Recognizing a Helical Face of a DUF2795 Protein

A helical surface that mixes charged and nonpolar side chains poses a problem of balance: a binder has to cover the nonpolar groups without taking water from charges it cannot pair. Here the surface belongs to a DUF2795 domain-containing protein from Pseudomonadota, and the binder is an antibody Fv.

Target sequence: MNDILNRIKQNHREPSEQLSQAQEILRQSIPDEDKYQQIETLAKQAPSYEREQFGDLLSNLVLRSDSNGG

Starting antibody: VH: EVQLLESGGRLVQPGGSLTLSCAASGFTFRVYGSSWLRQAPGKGLEWVSGIHVATDAAYYAASVKGRFTISRDNSKNTLYLQMNSLTADDTAVYYCAKFTYDFSTGEMNTYWGQGTLVTVSS VL: DIQMTQSPSTLSASVGDRVNITCRASQSIENLLAWYQQKPGKAPKFLMYKASILQTGVPSRFSGSGSGTEFTLTISSLQPDDFATYYCQHLDVVPWTFGQGTKVEIK

Predicted structure:
Amino acid sequence: MNDILNRIKQNHREPSEQLSQAQEILRQSIPDEDKYQQIETLAKQAPSYEREQFGDLLSNLVLRSDSNGG
Amino acid sequence: EVQLLESGGRLVQPGGSLTLSCAASGFTFRVYGSSWLRQAPGKGLEWVSGIHVATDAAYYAASVKGRFTISRDNSKNTLYLQMNSLTADDTAVYYCAKFTYDFSTGEMNTYWGQGTLVTVSS
Amino acid sequence: DIQMTQSPSTLSASVGDRVNITCRASQSIENLLAWYQQKPGKAPKFLMYKASILQTGVPSRFSGSGSGTEFTLTISSLQPDDFATYYCQHLDVVPWTFGQGTKVEIK
Repeated sequence: MNDILNRIKQNHREPSEQLSQAQEILRQSIPDEDKYQQIETLAKQAPSYEREQFGDLLSNLVLRSDSNGG
Repeated sequence: EVQLLESGGRLVQPGGSLTLSCAASGFTFRVYGSSWLRQAPGKGLEWVSGIHVATDAAYYAASVKGRFTISRDNSKNTLYLQMNSLTADDTAVYYCAKFTYDFSTGEMNTYWGQGTLVTVSS
Repeated sequence: DIQMTQSPSTLSASVGDRVNITCRASQSIENLLAWYQQKPGKAPKFLMYKASILQTGVPSRFSGSGSGTEFTLTISSLQPDDFATYYCQHLDVVPWTFGQGTKVEIK
């Protein structure tokens, strides 16, 4: 395979440290608003090629959120 | 007292370009997403593009991908839609919309502007 | 992309009638469905979200049901103010597509 094909096939097979931390936060038993704020902070530090992945995580958190338990 | 005001719609020739603006005011709750929608004369609503406020992740309908660009300027509280390579199929009233959510009550809302007309014709 | 299909396209009804409008998604969207009302020359008005939760200020004669792929908007007793075009929209994965609309007309 030549270098051009390898560069075109590049993928995001390993998440950044920020995305990995965001996925961990989603598993925690804390209010969804707190999850949102923490993941939003991570998104600002993450590589720009992860914007859609973070957007999807944050959108899903809002769209599927129930009223928080405080 | 939420207000959204679209502007920039006008008559353009096929192949032309145009930038739409949407000025927002009066929001006392957090906006989580902003979008452009359109409605061709006598037709239904079509979602065109959206931007996630926290990440600036941008999303496009297939019909406009590669031709349209959504962006925003936080200092002016303004949403933009850059439209290139316009065709007659892009003739529509364009609306901006903003999505709000209240984590404490679970209440969602979507606020719409009044629209701006784009006509693509020779 | 998720496609939203509404039926009927046009519905003729009288004041006082019970009206049902259906919306079908091409794949499950759970309960992530919104309904809008639009009158000629006006922007759409947000009626309800999560398939069944009424927006503040929407009359209680409006109700919604369904989950997964099949959804219904019901107007229990049609009023003069309710003659309009109604749209469903999914709020699952982007793009957030609309149904093609249902026009409710006076008979």

Every structure and binding outcome described here is computed, not measured. Antibody residues carry the prefix VH or VL and are numbered sequentially along each chain; unprefixed residues belong to the target.

In the starting model, VH Y32, VH F99, VH Y101 and VH F103 gather around V62, while VH M108, VL L32 and VL W96 meet L63. VH R30 forms a salt bridge with E40, and VL E30 and VL D92 pair with R64. This design is the first running best, and each candidate is made from whichever design then holds that place.

1. Introduce VH Y32→M / VL E30→I / VL L32→I and what you get is a decline in predicted binding. The methionine still lies against Y36 and V62, and VL I32 against L63 and R64, but VL I30 cannot replace the glutamate's salt bridge to R64. VH Y101 also loses S65. The missing charge pair is a plausible cost, though it is not tested alone.

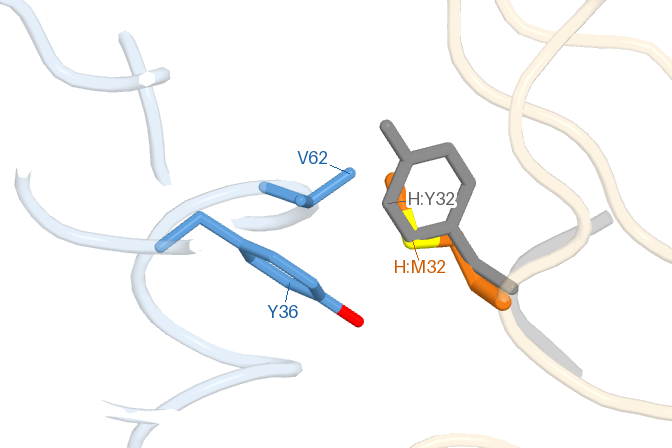
VH Y32→M beside Y36 and V62, with the old side chain gray, the new one orange and target residues blue. Throughout, dashed lines are the polar contacts of just the one model drawn; the text counts only contacts that most of the models share.

2. Our model suggests that VH T55→Q / VH F99→Y / VH G106→S greatly hinders recognition of the target. Beforehand, the threonine rests on F54, the phenylalanine covers V62 and L63, and the glycine grazes S67. Each replacement is larger, so crowding is conceivable, but the candidate yields no reliable complex in which to check.

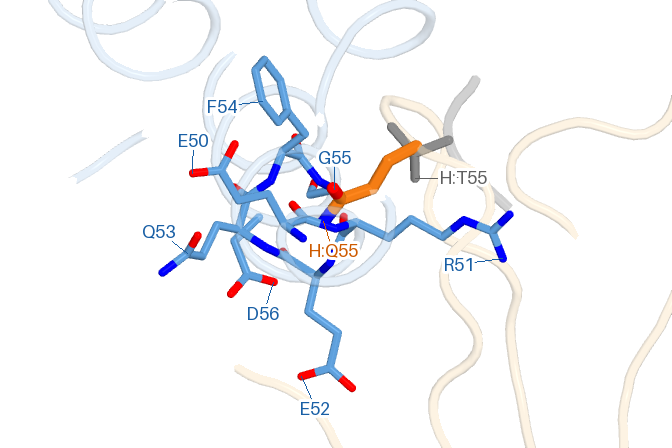
VH T55→Q laid onto the earlier pose, near R51, F54 and G55.

3. Swap in VH Y32→L / VH T55→R / VH T105→E and the antibody ends up a much weaker predicted binder. The mutations remove an aromatic ring from Y36 and V62, put a long cation where threonine meets F54, and add an acid at a position near S67. No dependable placement emerges, so the cause stays open.

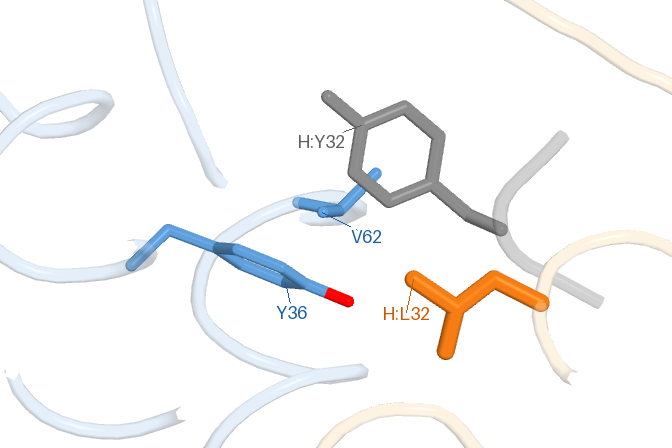
VH Y32→L laid onto the earlier pose, with Y36 and V62.

4. Relative to the running best, VH A57→V / VH Y59→N / VL K50→F makes the modelled interaction far weaker. Originally the alanine sits against R51 and E52, the tyrosine hydrogen-bonds to D56 and the E52 backbone, and the lysine to the S65 backbone. Asparagine has less reach and phenylalanine cannot donate such a bond, which may matter, although the new arrangement is too uncertain to read.

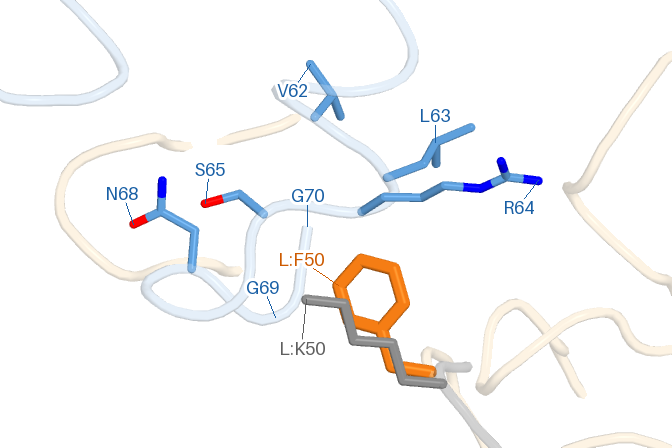
VL K50→F with the target stretch from V62 to S65.

5. Once VH H52→N / VL E30→Y / VL L32→D is made, the predicted interaction is undermined. The asparagine gives up histidine's contact with L58 but hydrogen-bonds to S59 and the G55 backbone. The salt bridge to R64 passes from VL E30 to VL D32, with the new tyrosine lying against the arginine. Meanwhile VH F99 loses V62 and L63, and VH F103 loses V62; the polar gains apparently do not repay the lost nonpolar cover.

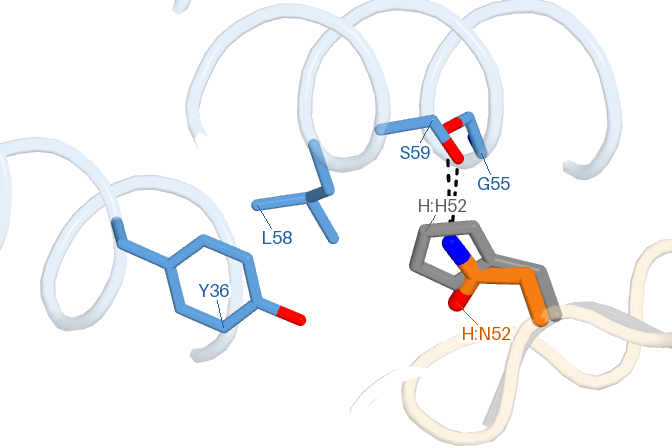
VH H52→N among Y36, G55, L58 and S59.

6. VH Y59→F / VH F103→N is worth a look, because it severely impairs computed binding. The first mutation deletes the hydroxyl available for bonding to E52 and D56. The second puts a small amide in place of a ring spanning D32, E33, Y36 and V62. Either loss could be costly, and the model offers no trustworthy geometry to distinguish them.

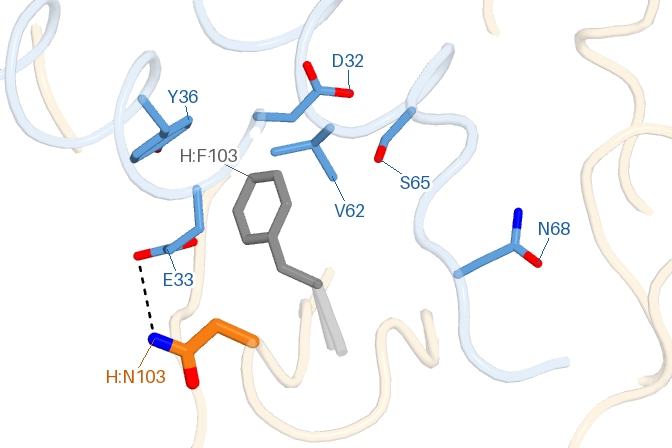
VH F103→N with D32, E33, Y36 and V62.

7. Introduce VH Y32→P / VH F103→L / VL L32→F and the result is a decline in expected binding. The antibody adopts a different pose: the proline meets D56, the leucine meets L58, and VL F32 touches R64 without L63. Both replaced VH rings had engaged Y36 and V62, which suggests that they help set the original orientation.

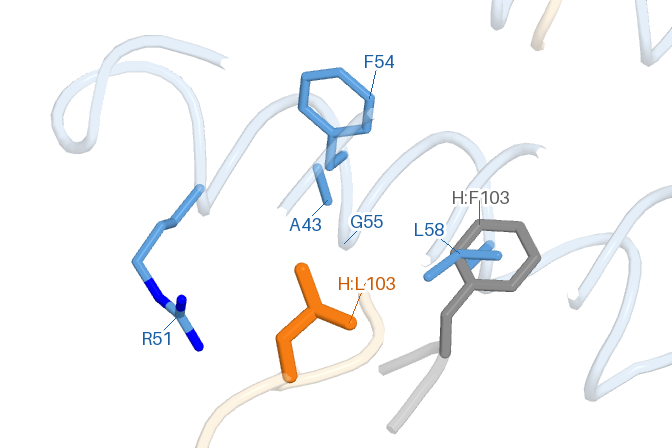
VH F103→L near F54, G55 and L58, with the old binder laid onto the new pose.

8. Our model suggests that VH Y101→F / VH S104→K enhances recognition of the target. Phenylalanine keeps the ring against V62 and S65 while surrendering the hydrogen bond to S65. Lysine, replacing a serine that only brushes S67, reaches E33 and forms a salt bridge. The new charge pair may help, as may having no hydroxyl to strip of water. Both mutations are carried forward in the new running best.

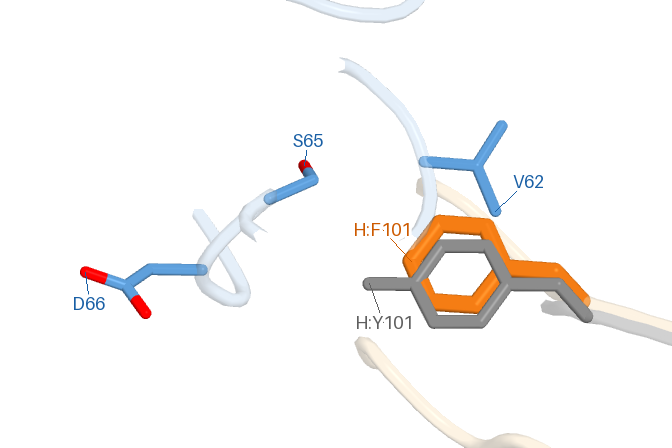
VH Y101→F beside V62, S65 and D66.

9. Swap in VH A57→E / VH M108→E / VL P95→I and the antibody ends up a stronger predicted binder. The direct contacts explain little: VH E57 lies against R51 but close to the like-charged E52, VH E108 largely relinquishes methionine's contact with L63, and VL I95, like the proline, has no lasting partner.

The benefit may be indirect. VH H52 gains a hydrogen bond to S59, VL K50 bonds to the L63 backbone, and VL V93 settles against S59, although VH Y59 loses its hydrogen bonds and VL L32 leaves R64. All three mutations join the running best.

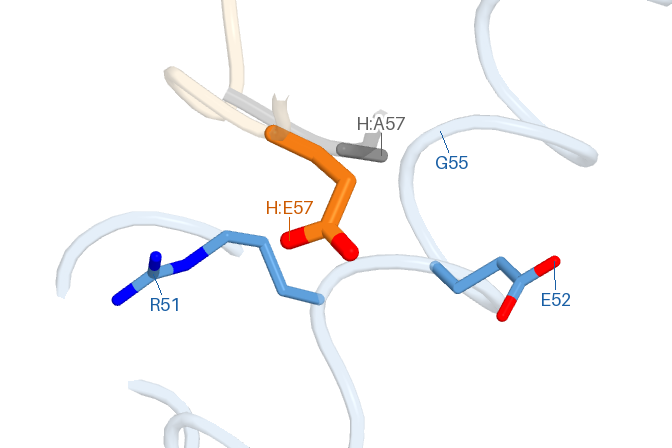
VH A57→E with R51, E52 and G55.

10. Relative to the running best, VH F101→Y / VL V93→H makes the computed interaction much weaker. The restored tyrosine touches V62 but neither rests on S65 nor recovers its former hydrogen bond. Histidine bonds to S59, yet abandons valine's contacts with V62 and L63. As in candidate 5, trading nonpolar cover for a polar bond seems a poor exchange.

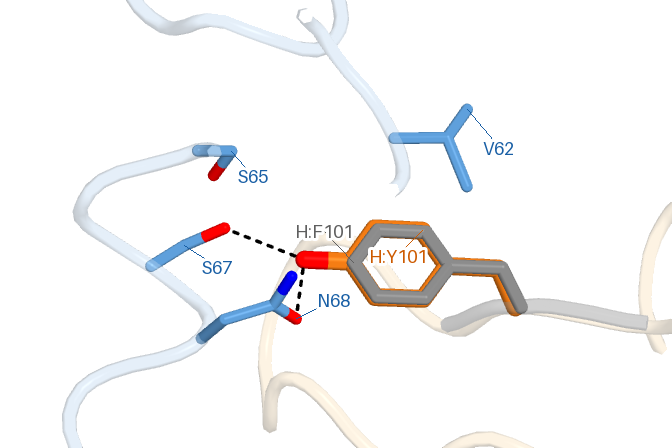
VH F101→Y near V62, S65 and S67.

11. Once VH T55→H / VL L32→K is made, the modelled interaction is badly undermined. In the running best, VH T55 fits against R51 and F54 and makes a backbone hydrogen bond to R51; histidine meets G55 instead. Lysine still reaches L63 but brings a charge to a nonpolar neighbor, and both VH F101 and VH F103 slip off S65. Either mutation could be responsible.

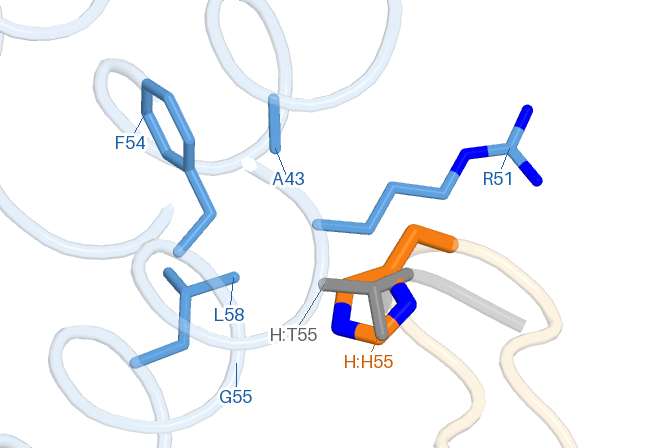
VH T55→H among R51, F54, G55 and L58.

12. VH H52→Y / VH K104→N deserves a look, because it sharply impairs predicted binding. Histidine nestles against G55 and L58 and bonds to S59, whereas tyrosine only skims G55 and S59. The pose shifts, and VH T55 loses F54. The lysine's contact with E33 is already marginal in the running best, so a poor fit of the larger ring is the likelier explanation.

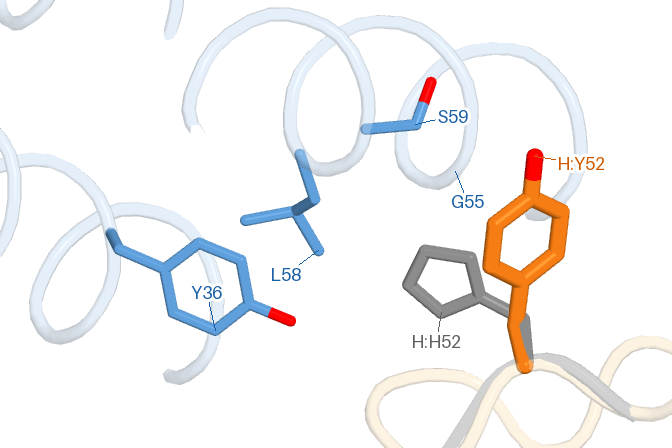
VH H52→Y with Y36, G55, L58 and S59.

13. Introduce VH T55→Q / VH F101→M / VL E30→D and what you get is a steep decline in computed binding. The antibody relocates, with the methionine against Q23, E24 and R27, the aspartate grazing S29, and the glutamine without a steady partner. Their predecessors held V62, R64 and F54, respectively, so disturbing these separate footholds together may be enough to lose the site.

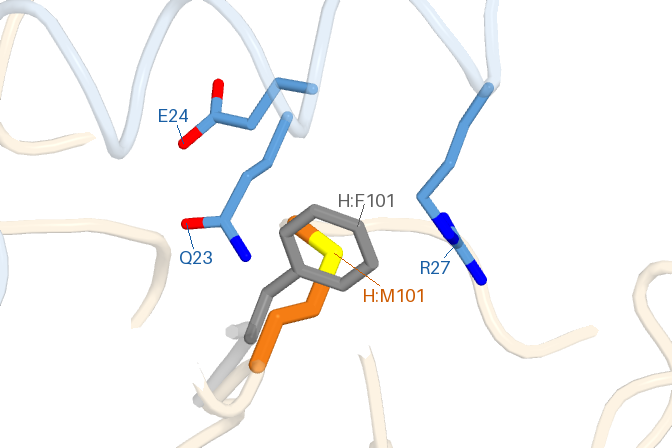
VH F101→M near Q23, E24 and R27, with the old binder laid onto the new pose.

14. Our model suggests that VH F99→W / VH F101→I strongly hinders recognition of the target. Tryptophan extends its position's reach from V62 to L63, but isoleucine keeps V62 without S65. VL K50 also loses its bond to the L63 backbone, and VL V93 loses V62. Both replacements are hydrophobic, which implies that shape matters here as well as nonpolar character.

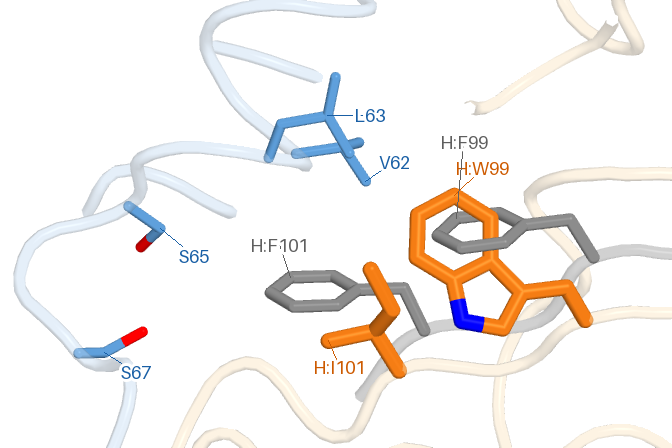
VH F99→W / VH F101→I beside V62, L63 and S65.

15. Swap in VH H52→L / VH F101→M / VH K104→W and the antibody is expected to end up a far weaker binder. Contacts around S59 and V62 give way to another pose, with leucine on E24, methionine on Q23 and R27, and tryptophan on K9 and P15. Both candidates bearing VH M101 relocate, hinting that a flexible chain substitutes poorly for the ring, though neither isolates it.

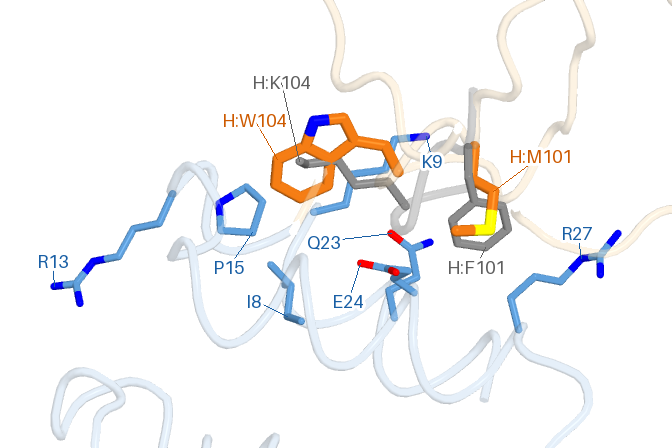
VH K104→W / VH F101→M near K9, P15, Q23 and R27, with the old binder laid onto the new pose.

16. Relative to the running best, VH Y32→S / VL E30→D makes the predicted interaction weaker. Serine scarcely reaches Y36 and V62, where tyrosine lay, and VH F103 loses V62 and S65. Aspartate retains glutamate's charge but is one methylene shorter, and the salt bridge to R64 disappears. Lost reach is a reasonable reading at both positions.

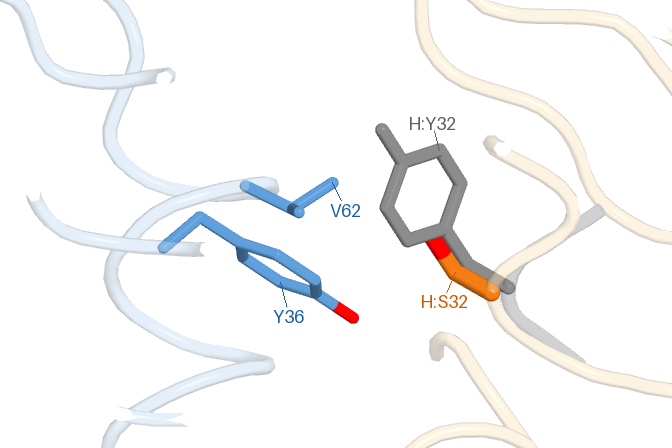
VH Y32→S beside Y36 and V62.

The best design overall is candidate 9, which carries VH A57→E / VH Y101→F / VH S104→K / VH M108→E / VL P95→I. It is predicted to bind far better than the starting antibody, and its interface is modelled with confidence.

Final antibody: VH: EVQLLESGGRLVQPGGSLTLSCAASGFTFRVYGSSWLRQAPGKGLEWVSGIHVATDEAYYAASVKGRFTISRDNSKNTLYLQMNSLTADDTAVYYCAKFTFDFKTGEENTYWGQGTLVTVSS VL: DIQMTQSPSTLSASVGDRVNITCRASQSIENLLAWYQQKPGKAPKFLMYKASILQTGVPSRFSGSGSGTEFTLTISSLQPDDFATYYCQHLDVVIWTFGQGTKVEIK

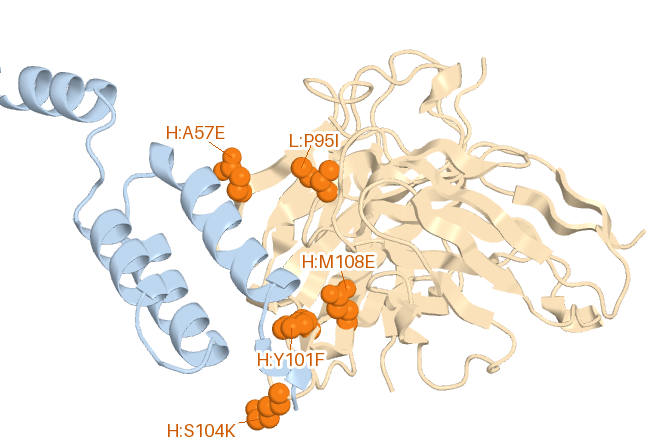
The whole final complex, with the target pale blue, the binder pale orange and side chains that differ from the start as orange spheres.

For this target, the predictions favor a closely fitted nonpolar cover over Y36, V62 and L63: tyrosine at VH 32, phenylalanines at VH 99, 101 and 103, and aliphatic side chains at VL 32 and 93. Beside it they favor histidine at VH 52 against G55, L58 and S59, and a compact threonine at VH 55 against R51 and F54. Long charged side chains complete the interface, with VH R30 pairing with E40, VL E30 with R64, and VL K50 bonding to the L63 backbone.

Because the mutations come in groups, each positional preference is an inference. Taken together, the predictions disfavor removing the central rings, enlarging VH 52 or VH 55, shortening or neutralizing VL E30, and gaining a hydrogen bond at the price of uncovering V62 and L63.